# Editing a minibinder against a Bacteroidota IPExxxVDY family protein

A glutamate on a helix near the target's C-terminus lay where the two helices of a 65-residue minibinder converged, with arginine and tyrosine side chains gathered around its carboxylate. The target was an IPExxxVDY family protein from unclassified Bacteroidota. All structures and all shifts in binding described here were computed, and none was checked by experiment.

Target sequence: MPRKHTLAYVSQEEYRVIAIISSLKDYRFTFFLNQVLGIDLIHYDDIAYARSGDVMCTYSWFCFHDAQLHTNYYLISNKHSGGALLATVKEADYLLLIKNLTDPDRVKQLVSDIRTITNVVTAFEVQPQSVKDMNALLDTNENHEMEQLMKK

Starting binder: DEKEEYLLTLLSTYEKRNERYEKEYEELIAAGKFKDAKKIMKELRVSMKRYKLIKEILKEYLKEQ

This is the structural model for those sequences.
């Protein structure tokens, strides 16, 4: 058993992350993603994020709450002229964050389904603990979610 | 009502997260790992603030219903 050198963050354990490479623009990609996954991602305000020492950039942000499975989906664009949201996976155009996914086999199913979209080059699961800045992104995402819930 | 269910799901998520952080804190204290326990307490405080905010959002939403 490998020995931990840092604290495990509970919030990282609540999320599964899928990186997606696709040339589709966000509203078109989201349309096909919704159909293939049977979800209803809706566009909210862009999320603002700055990597350490970098200029603040905004990225498109879509959200869907699955009431039956108690699962949240967040689709966030990863690319901006000012730099990728997650530099570790800078090749990805989109990140799909999934909170409270209870079925461990579901992620493999989601990745497989996303790969069937014609203009998707590939998709793969990213382990949150292997990504520098994942905690900062998840924290920013949760603050942004709260802001969107307060607005209406 | 989808928004009420969403807010209730968030409350449940943060409640479970808070319980896990509390248990981890107690285990770290018992093990004498006080620097690690301090880091967990910082995360717990953030999570508790979010829980309180969601409760207020839910309370306001239910008043409008």
């Amino acid at each position: 058993m490998p020995r931990k050198h840092t604290l495990a963050y509970v919030s990282q354990e609540e999320y599964r992350v899928i990186a997606i490479i696709s040339s589709l623009k966000d509203y078109r990609f989201t349309f096909f993603l919704n159909q293939v996954l049977g979800i209803d991602l809706i566009h909210y305000d862009d999320i603002a994020y700055a990597r350490s020492g970098d200029v603040m950039c905004t990225y498109s942000w879509f959200c869907f709450h699955d009431a039956q499975l108690h699962t949240n989906y967040y689709l966030i664009s990863n690319k901006h002229s000012g730099g990728a949201l997650l530099a570790t996976v800078k090749e990805a155009d989109y990140l799909l964050l999934i909170k409270n996914l209870t079925d461990p086999d579901r992620v493999k199913q989601l990745v497989s389904d996303i790969r069937t979209i014609t203009n998707v080059v590939t998709a793969f699961e990213v382990q949150p603990q292997s990504v520098k800045d994942m905690n900062a992104l998840l924290d920013t995402n949760e603050n942004h979610e709260m802001e969107q819930l307060m607005k209406k | 009502d989808e928004k009420e269910e969403y807010l209730l799901t968030l409350l449940s998520t943060y409640e479970k997260r808070n319980e896990r952080y509390e248990k981890e804190y107690e285990e770290l204290i018992a093990a004498g790992k006080f620097k690690d326990a301090k880091k967990i307490m910082k995360e717990l405080r953030v999570s508790m603030k979010r829980y309180k905010l969601i409760k207020e959002i839910l309370k306001e939403y239910l008043k409008e219903q």

That glutamate, target E142, formed an acidic patch with E13, E14 and D139. To one side ran the target's N-terminal stretch, L7 to S11, and to the other lay its hydrophobic M146, L149 and M150 and the strand residues H65 and H70. Each mutant was made from the baseline, meaning the best design so far, and compared with it.

## Helix 1 along the acidic patch

R17K replaced an arginine in the middle of binder helix 1 that formed salt bridges with target E14 and E142 and lay against V10 and S11. The mutant was predicted to bind far less avidly than the baseline and was dropped. The lysine could not be placed reliably, so its contacts were unknown. A plausible explanation was that its shorter side chain and compact amine could not span the glutamates as a broad guanidinium did.

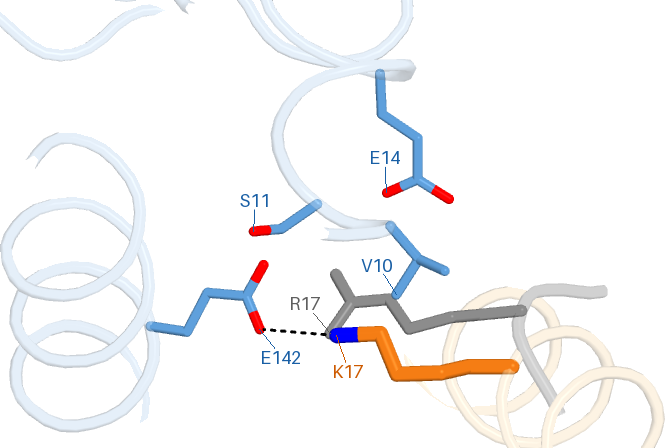
R17K beside target V10, S11, E14 and E142, with the old side chain in gray, the new one in orange and target residues in blue. Each close-up shows one of several predicted models, with close polar atoms joined by dashes; the text counts only contacts that most of the models share.

Y14R changed a binder tyrosine one turn away, which hydrogen-bonded to target E142 and rested on M146. Following this edit, the modelled complex showed impaired binding, and the tyrosine stayed. Binder R14 formed a salt bridge with target E142 but left M146. Binder R50 lost its own bridge to E142, its M146 contact and its bond to the D139 backbone, while binder R17 now sat near the like-charged target K99. The added charge appeared to disturb the arginines already there.

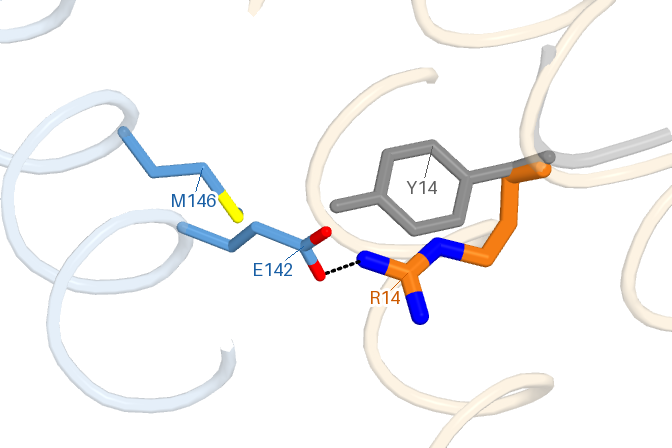
Y14R with target E142 and M146.

Y21F removed the hydroxyl from a helix 1 tyrosine whose ring leaned on target V10. The edit was expected to weaken binding and was not kept. The phenylalanine still met V10, so the contacts did not explain the loss, although a polar role for the hydroxyl was a reasonable guess.

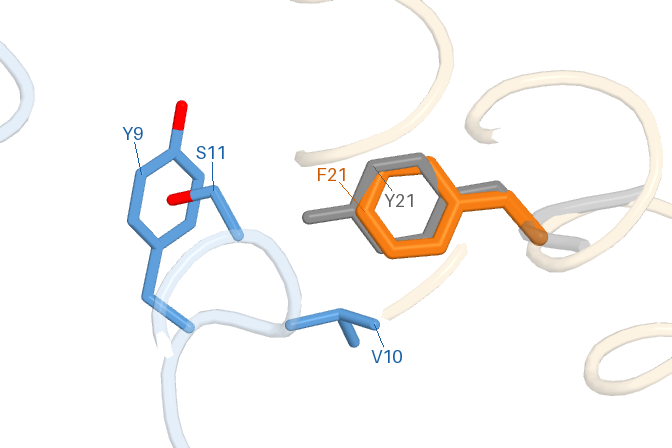
Y21F with target Y9, V10 and S11.

## The periphery and the target's histidines

R45K altered a helix 2 arginine that had no lasting contact with the target. The variant was predicted to bind about as strongly as the baseline, which stayed unchanged. The lysine likewise found no steady partner. A salt bridge appeared between binder E64 and target K152, with no evident benefit.

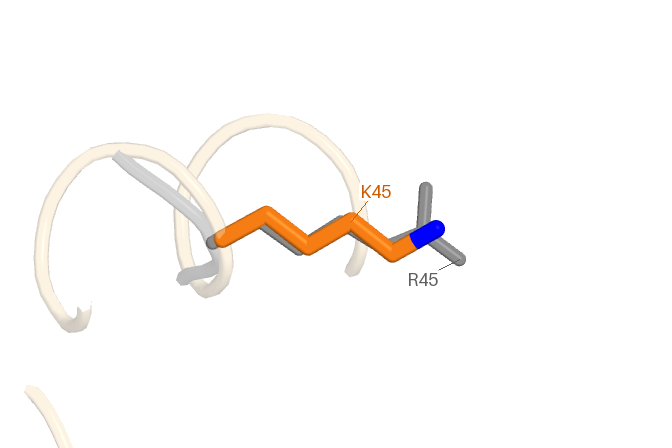
R45K, with no target residue near enough to be drawn.

E5D shortened a glutamate near the start of helix 1 that hydrogen-bonded to target H65 and H70 and lay against H65 and A67. When the edit was applied, computed binding went up, and D5 entered the baseline. The aspartate kept the histidine hydrogen bonds and the A67 contact, though it no longer lay against H65. Binder L10 gained contact with target E145, and binder T9 lost its hydrogen bond to H70. With one fewer rotatable bond, aspartate may have held the same partners at a smaller cost in flexibility.

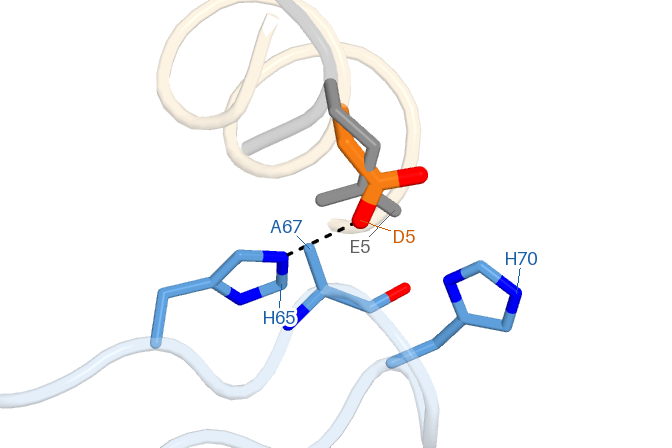
E5D with target H65, A67 and H70.

## Beside the target's N-terminal stretch

E43R reversed the charge of a helix 2 glutamate that rested against target Y9. With E43R in place, the target was predicted to be engaged far worse than by the baseline, so the edit was discarded. The arginine touched target L7 instead of Y9. Binder R20 switched its salt bridge from target E13 to E14, binder R17 left target S11, and binder L10 left target E145. Losing Y9 and adding positive charge to an arginine-rich face could both have contributed.

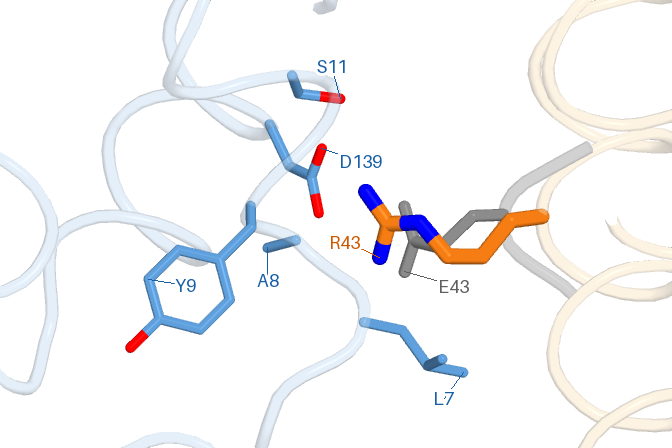
E43R with target L7, A8, Y9, S11 and D139.

E24Q put an amide in place of a carboxylate late in helix 1, where the glutamate only grazed target A8 and V10. The mutant was predicted to bind more avidly than the baseline, and Q24 was carried forward with D5. The glutamine hydrogen-bonded to the backbone of target A8. Binder Y21 gained contact with target Y9 and a hydrogen bond to the S11 backbone, while binder L10 drew back from target E145. An amide can donate a hydrogen bond to a backbone carbonyl, as a carboxylate cannot, and this probably helped settle the target's loop against the binder.

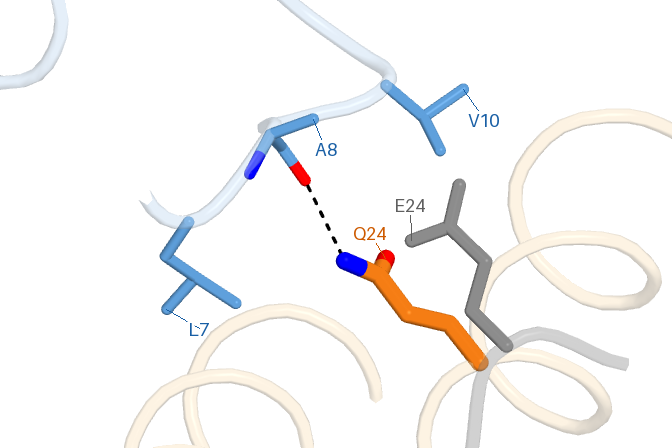
E24Q with target L7, A8 and V10.

## Along the target's C-terminal helix

L10Y enlarged a helix 1 leucine that sat at the edge of contact with target K99, E145 and L149. Following the edit, the modelled complex showed severely impaired binding, and leucine was retained. The tyrosine did press against E145 and L149, but binder Y14 lost its packing with target E142 and M146, and binder R50 its packing with E142. The bulky ring seemed to gain its contacts by displacing more valuable ones.

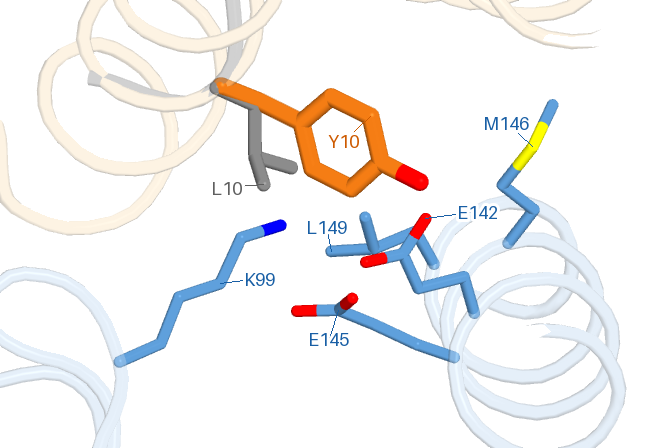
L10Y with target K99, E142, E145, M146 and L149.

L53I moved the branch point of a helix 2 side chain that lay across target M146 and M150. The edit was expected to leave binding roughly as it was, and it was not adopted. Isoleucine kept M146 and lost M150, suggesting that this position's contact with M150 mattered little.

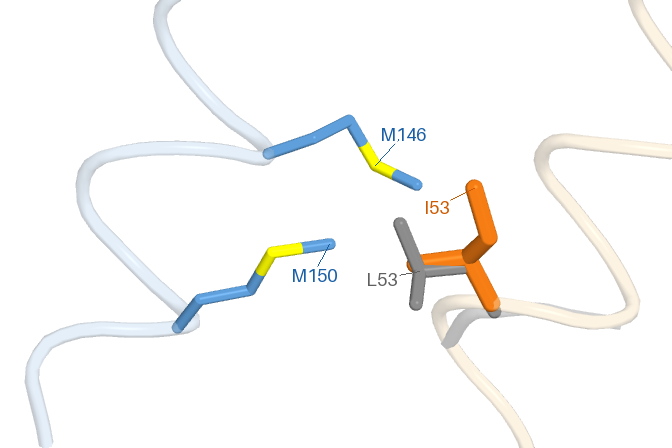
L53I with target M146 and M150.

R17A cut back to a methyl group the binder arginine that bridged target E14 and E142 and lay along V10 and S11. The variant was predicted to bind much less strongly, and R17 remained. Alanine made only glancing contact with target V10 and E14. Binder Y21 also lost target Y9 and its bond to the S11 backbone, and binder R50 lost its salt bridge to E142. Taken with R17K, this implied that the site called for arginine's reach and shape as well as its charge.

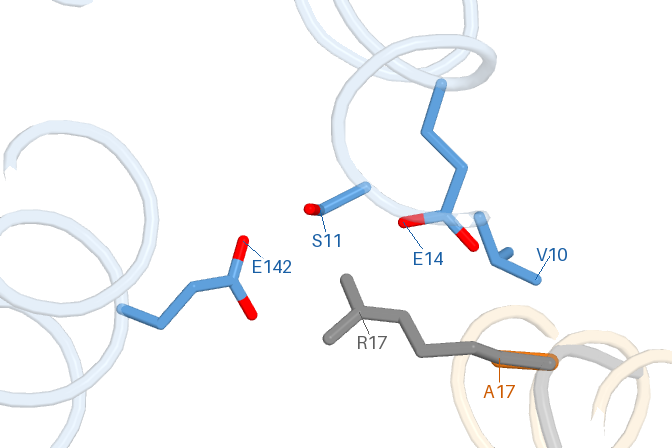
R17A with target V10, S11, E14 and E142.

I57V trimmed a carbon from a helix 2 isoleucine that touched target M150. With the edit applied, computed binding stayed about flat, and the baseline stood. Valine merely brushed target L149, while binder Y6 and Y14 lost their packing against target E145 and E142, respectively. As with L53I, giving up a contact to M150 seemed tolerable.

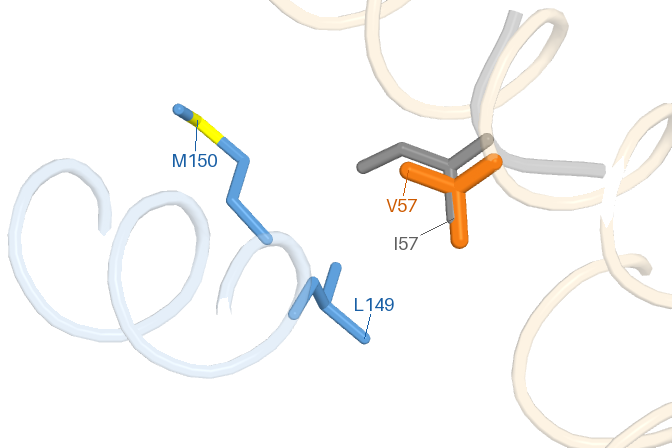
I57V with target L149 and M150.

## The binder's loop and the adjoining half of helix 2

K33N replaced a lysine in the loop between the binder's helices, where it made no persistent target contact. With K33N in place, the target was predicted to be engaged about as well as by the baseline, which kept its lysine. The asparagine also stayed clear of the target, as would suit a position outside the interface.

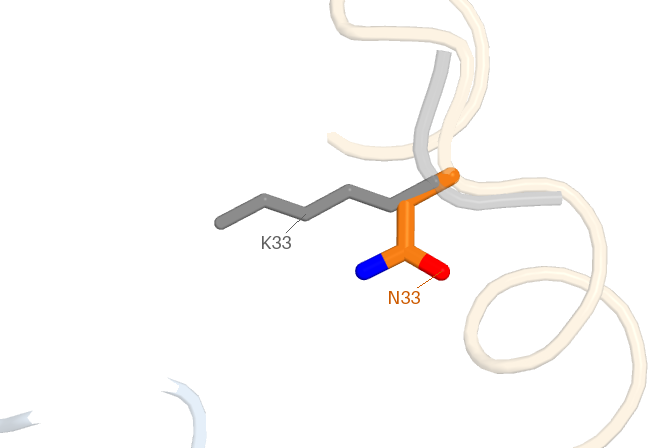
K33N, with no target residue within drawing range.

E43D kept the charge but shortened the helix 2 side chain that leaned on target Y9. The mutant was expected to bind less avidly than the baseline and was set aside. Aspartate had no stable target contact. Binder Y21 lost target Y9 and a hydrogen bond to the V10 backbone, and binder Y14 no longer lay against target E142. Both replacements at position 43 had given up Y9, so glutamate's fit against that ring probably mattered, and negative charge alone seemed insufficient.

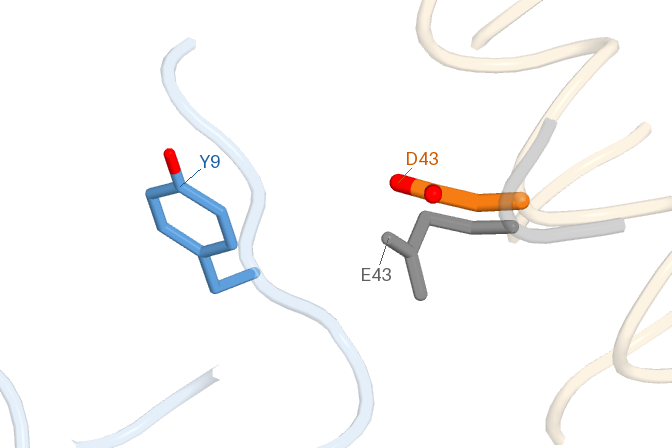
E43D with target Y9.

## The acidic patch and the target's N-terminal loop

R20K changed a helix 1 arginine that rested on target V10 and formed a salt bridge with E13. Following the edit, the modelled complex showed essentially unchanged binding, and R20 stayed in the baseline. Lysine kept the V10 contact without the salt bridge. That ion pair apparently added little, perhaps because water competed for both charges.

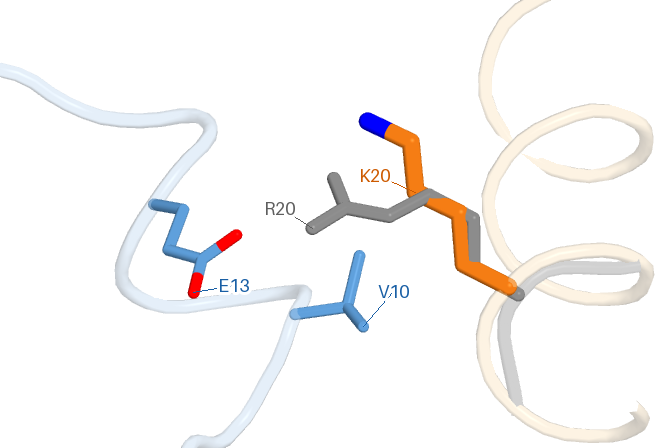
R20K with target V10 and E13.

R50M put an uncharged side chain in place of a helix 2 arginine. The arginine formed salt bridges with target D139 and E142, hydrogen-bonded to N143 and the D139 backbone, and lay against E142 and M146. The edit was expected to weaken binding and was not carried forward. Methionine touched target N143 and M146 but made none of the polar bonds. Binder E43 now sat close to the like-charged target D139, and binder Y14 lost its packing with E142. The arginine had probably both gripped the acidic patch and offset repulsion there.

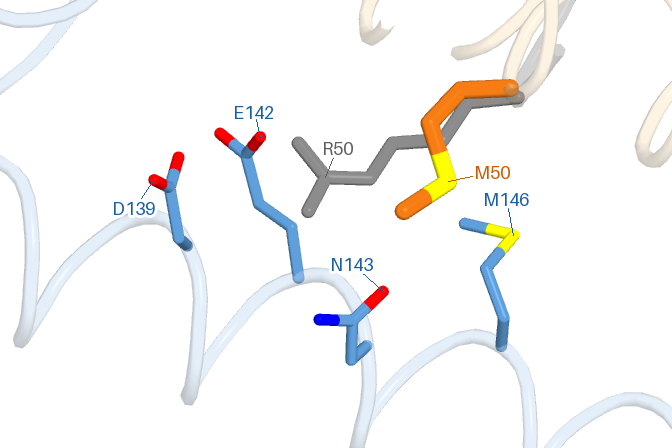
R50M with target D139, E142, N143 and M146.

D36S exchanged an aspartate early in helix 2, in contact with target L7, for a smaller neutral residue. The variant was predicted to bind about as strongly as the baseline and was not taken up. Serine scarcely reached target L7. An aspartate offers a leucine little nonpolar surface, so there was likely little to lose.

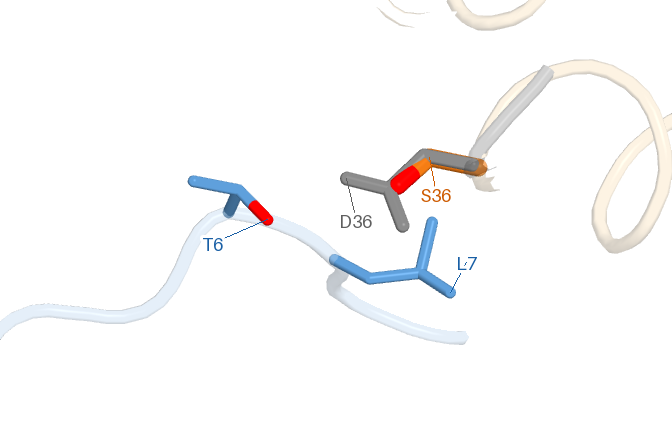
D36S with target T6 and L7.

## The whole interface

The best design carried E5D and E24Q, and its predicted binding was far better than that of the starting binder. Its interface was modelled with confidence.

Final binder: DEKEDYLLTLLSTYEKRNERYEKQYEELIAAGKFKDAKKIMKELRVSMKRYKLIKEILKEYLKEQ

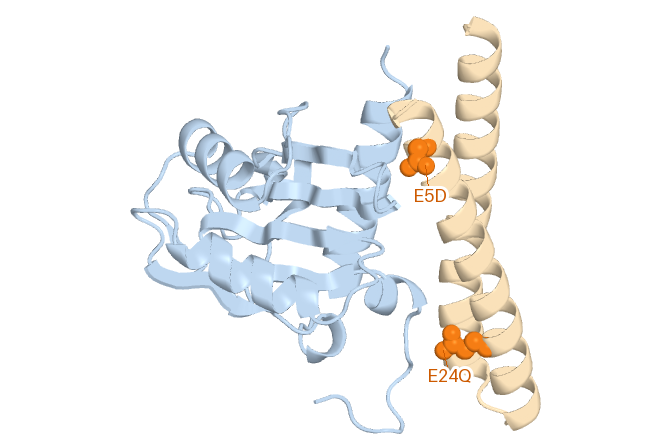
The whole final complex, with the target in pale blue, the binder in pale orange and the side chains changed by E5D and E24Q as orange spheres.

The predictions favored a binder that met the target's acidic patch with arginines at positions 17 and 50, alongside a tyrosine at 14 that linked target E142 and M146. Along the target's N-terminal stretch, they favored tyrosine over phenylalanine at binder position 21, a hydrogen-bond-donating amide at 24, and a glutamate at 43 long enough to reach target Y9. At the target's histidines, they preferred the shorter acid, aspartate, at binder position 5.

Binder positions 20, 33, 36, 45, 53 and 57 each tolerated the one replacement tried, while other contacts, such as those of binder Y6 and T13, went untested. The predictions argued against shortening binder R17 or E43 even with charge preserved, removing the charge at 50, adding arginine at 14 or 43, and placing a bulky ring at 10.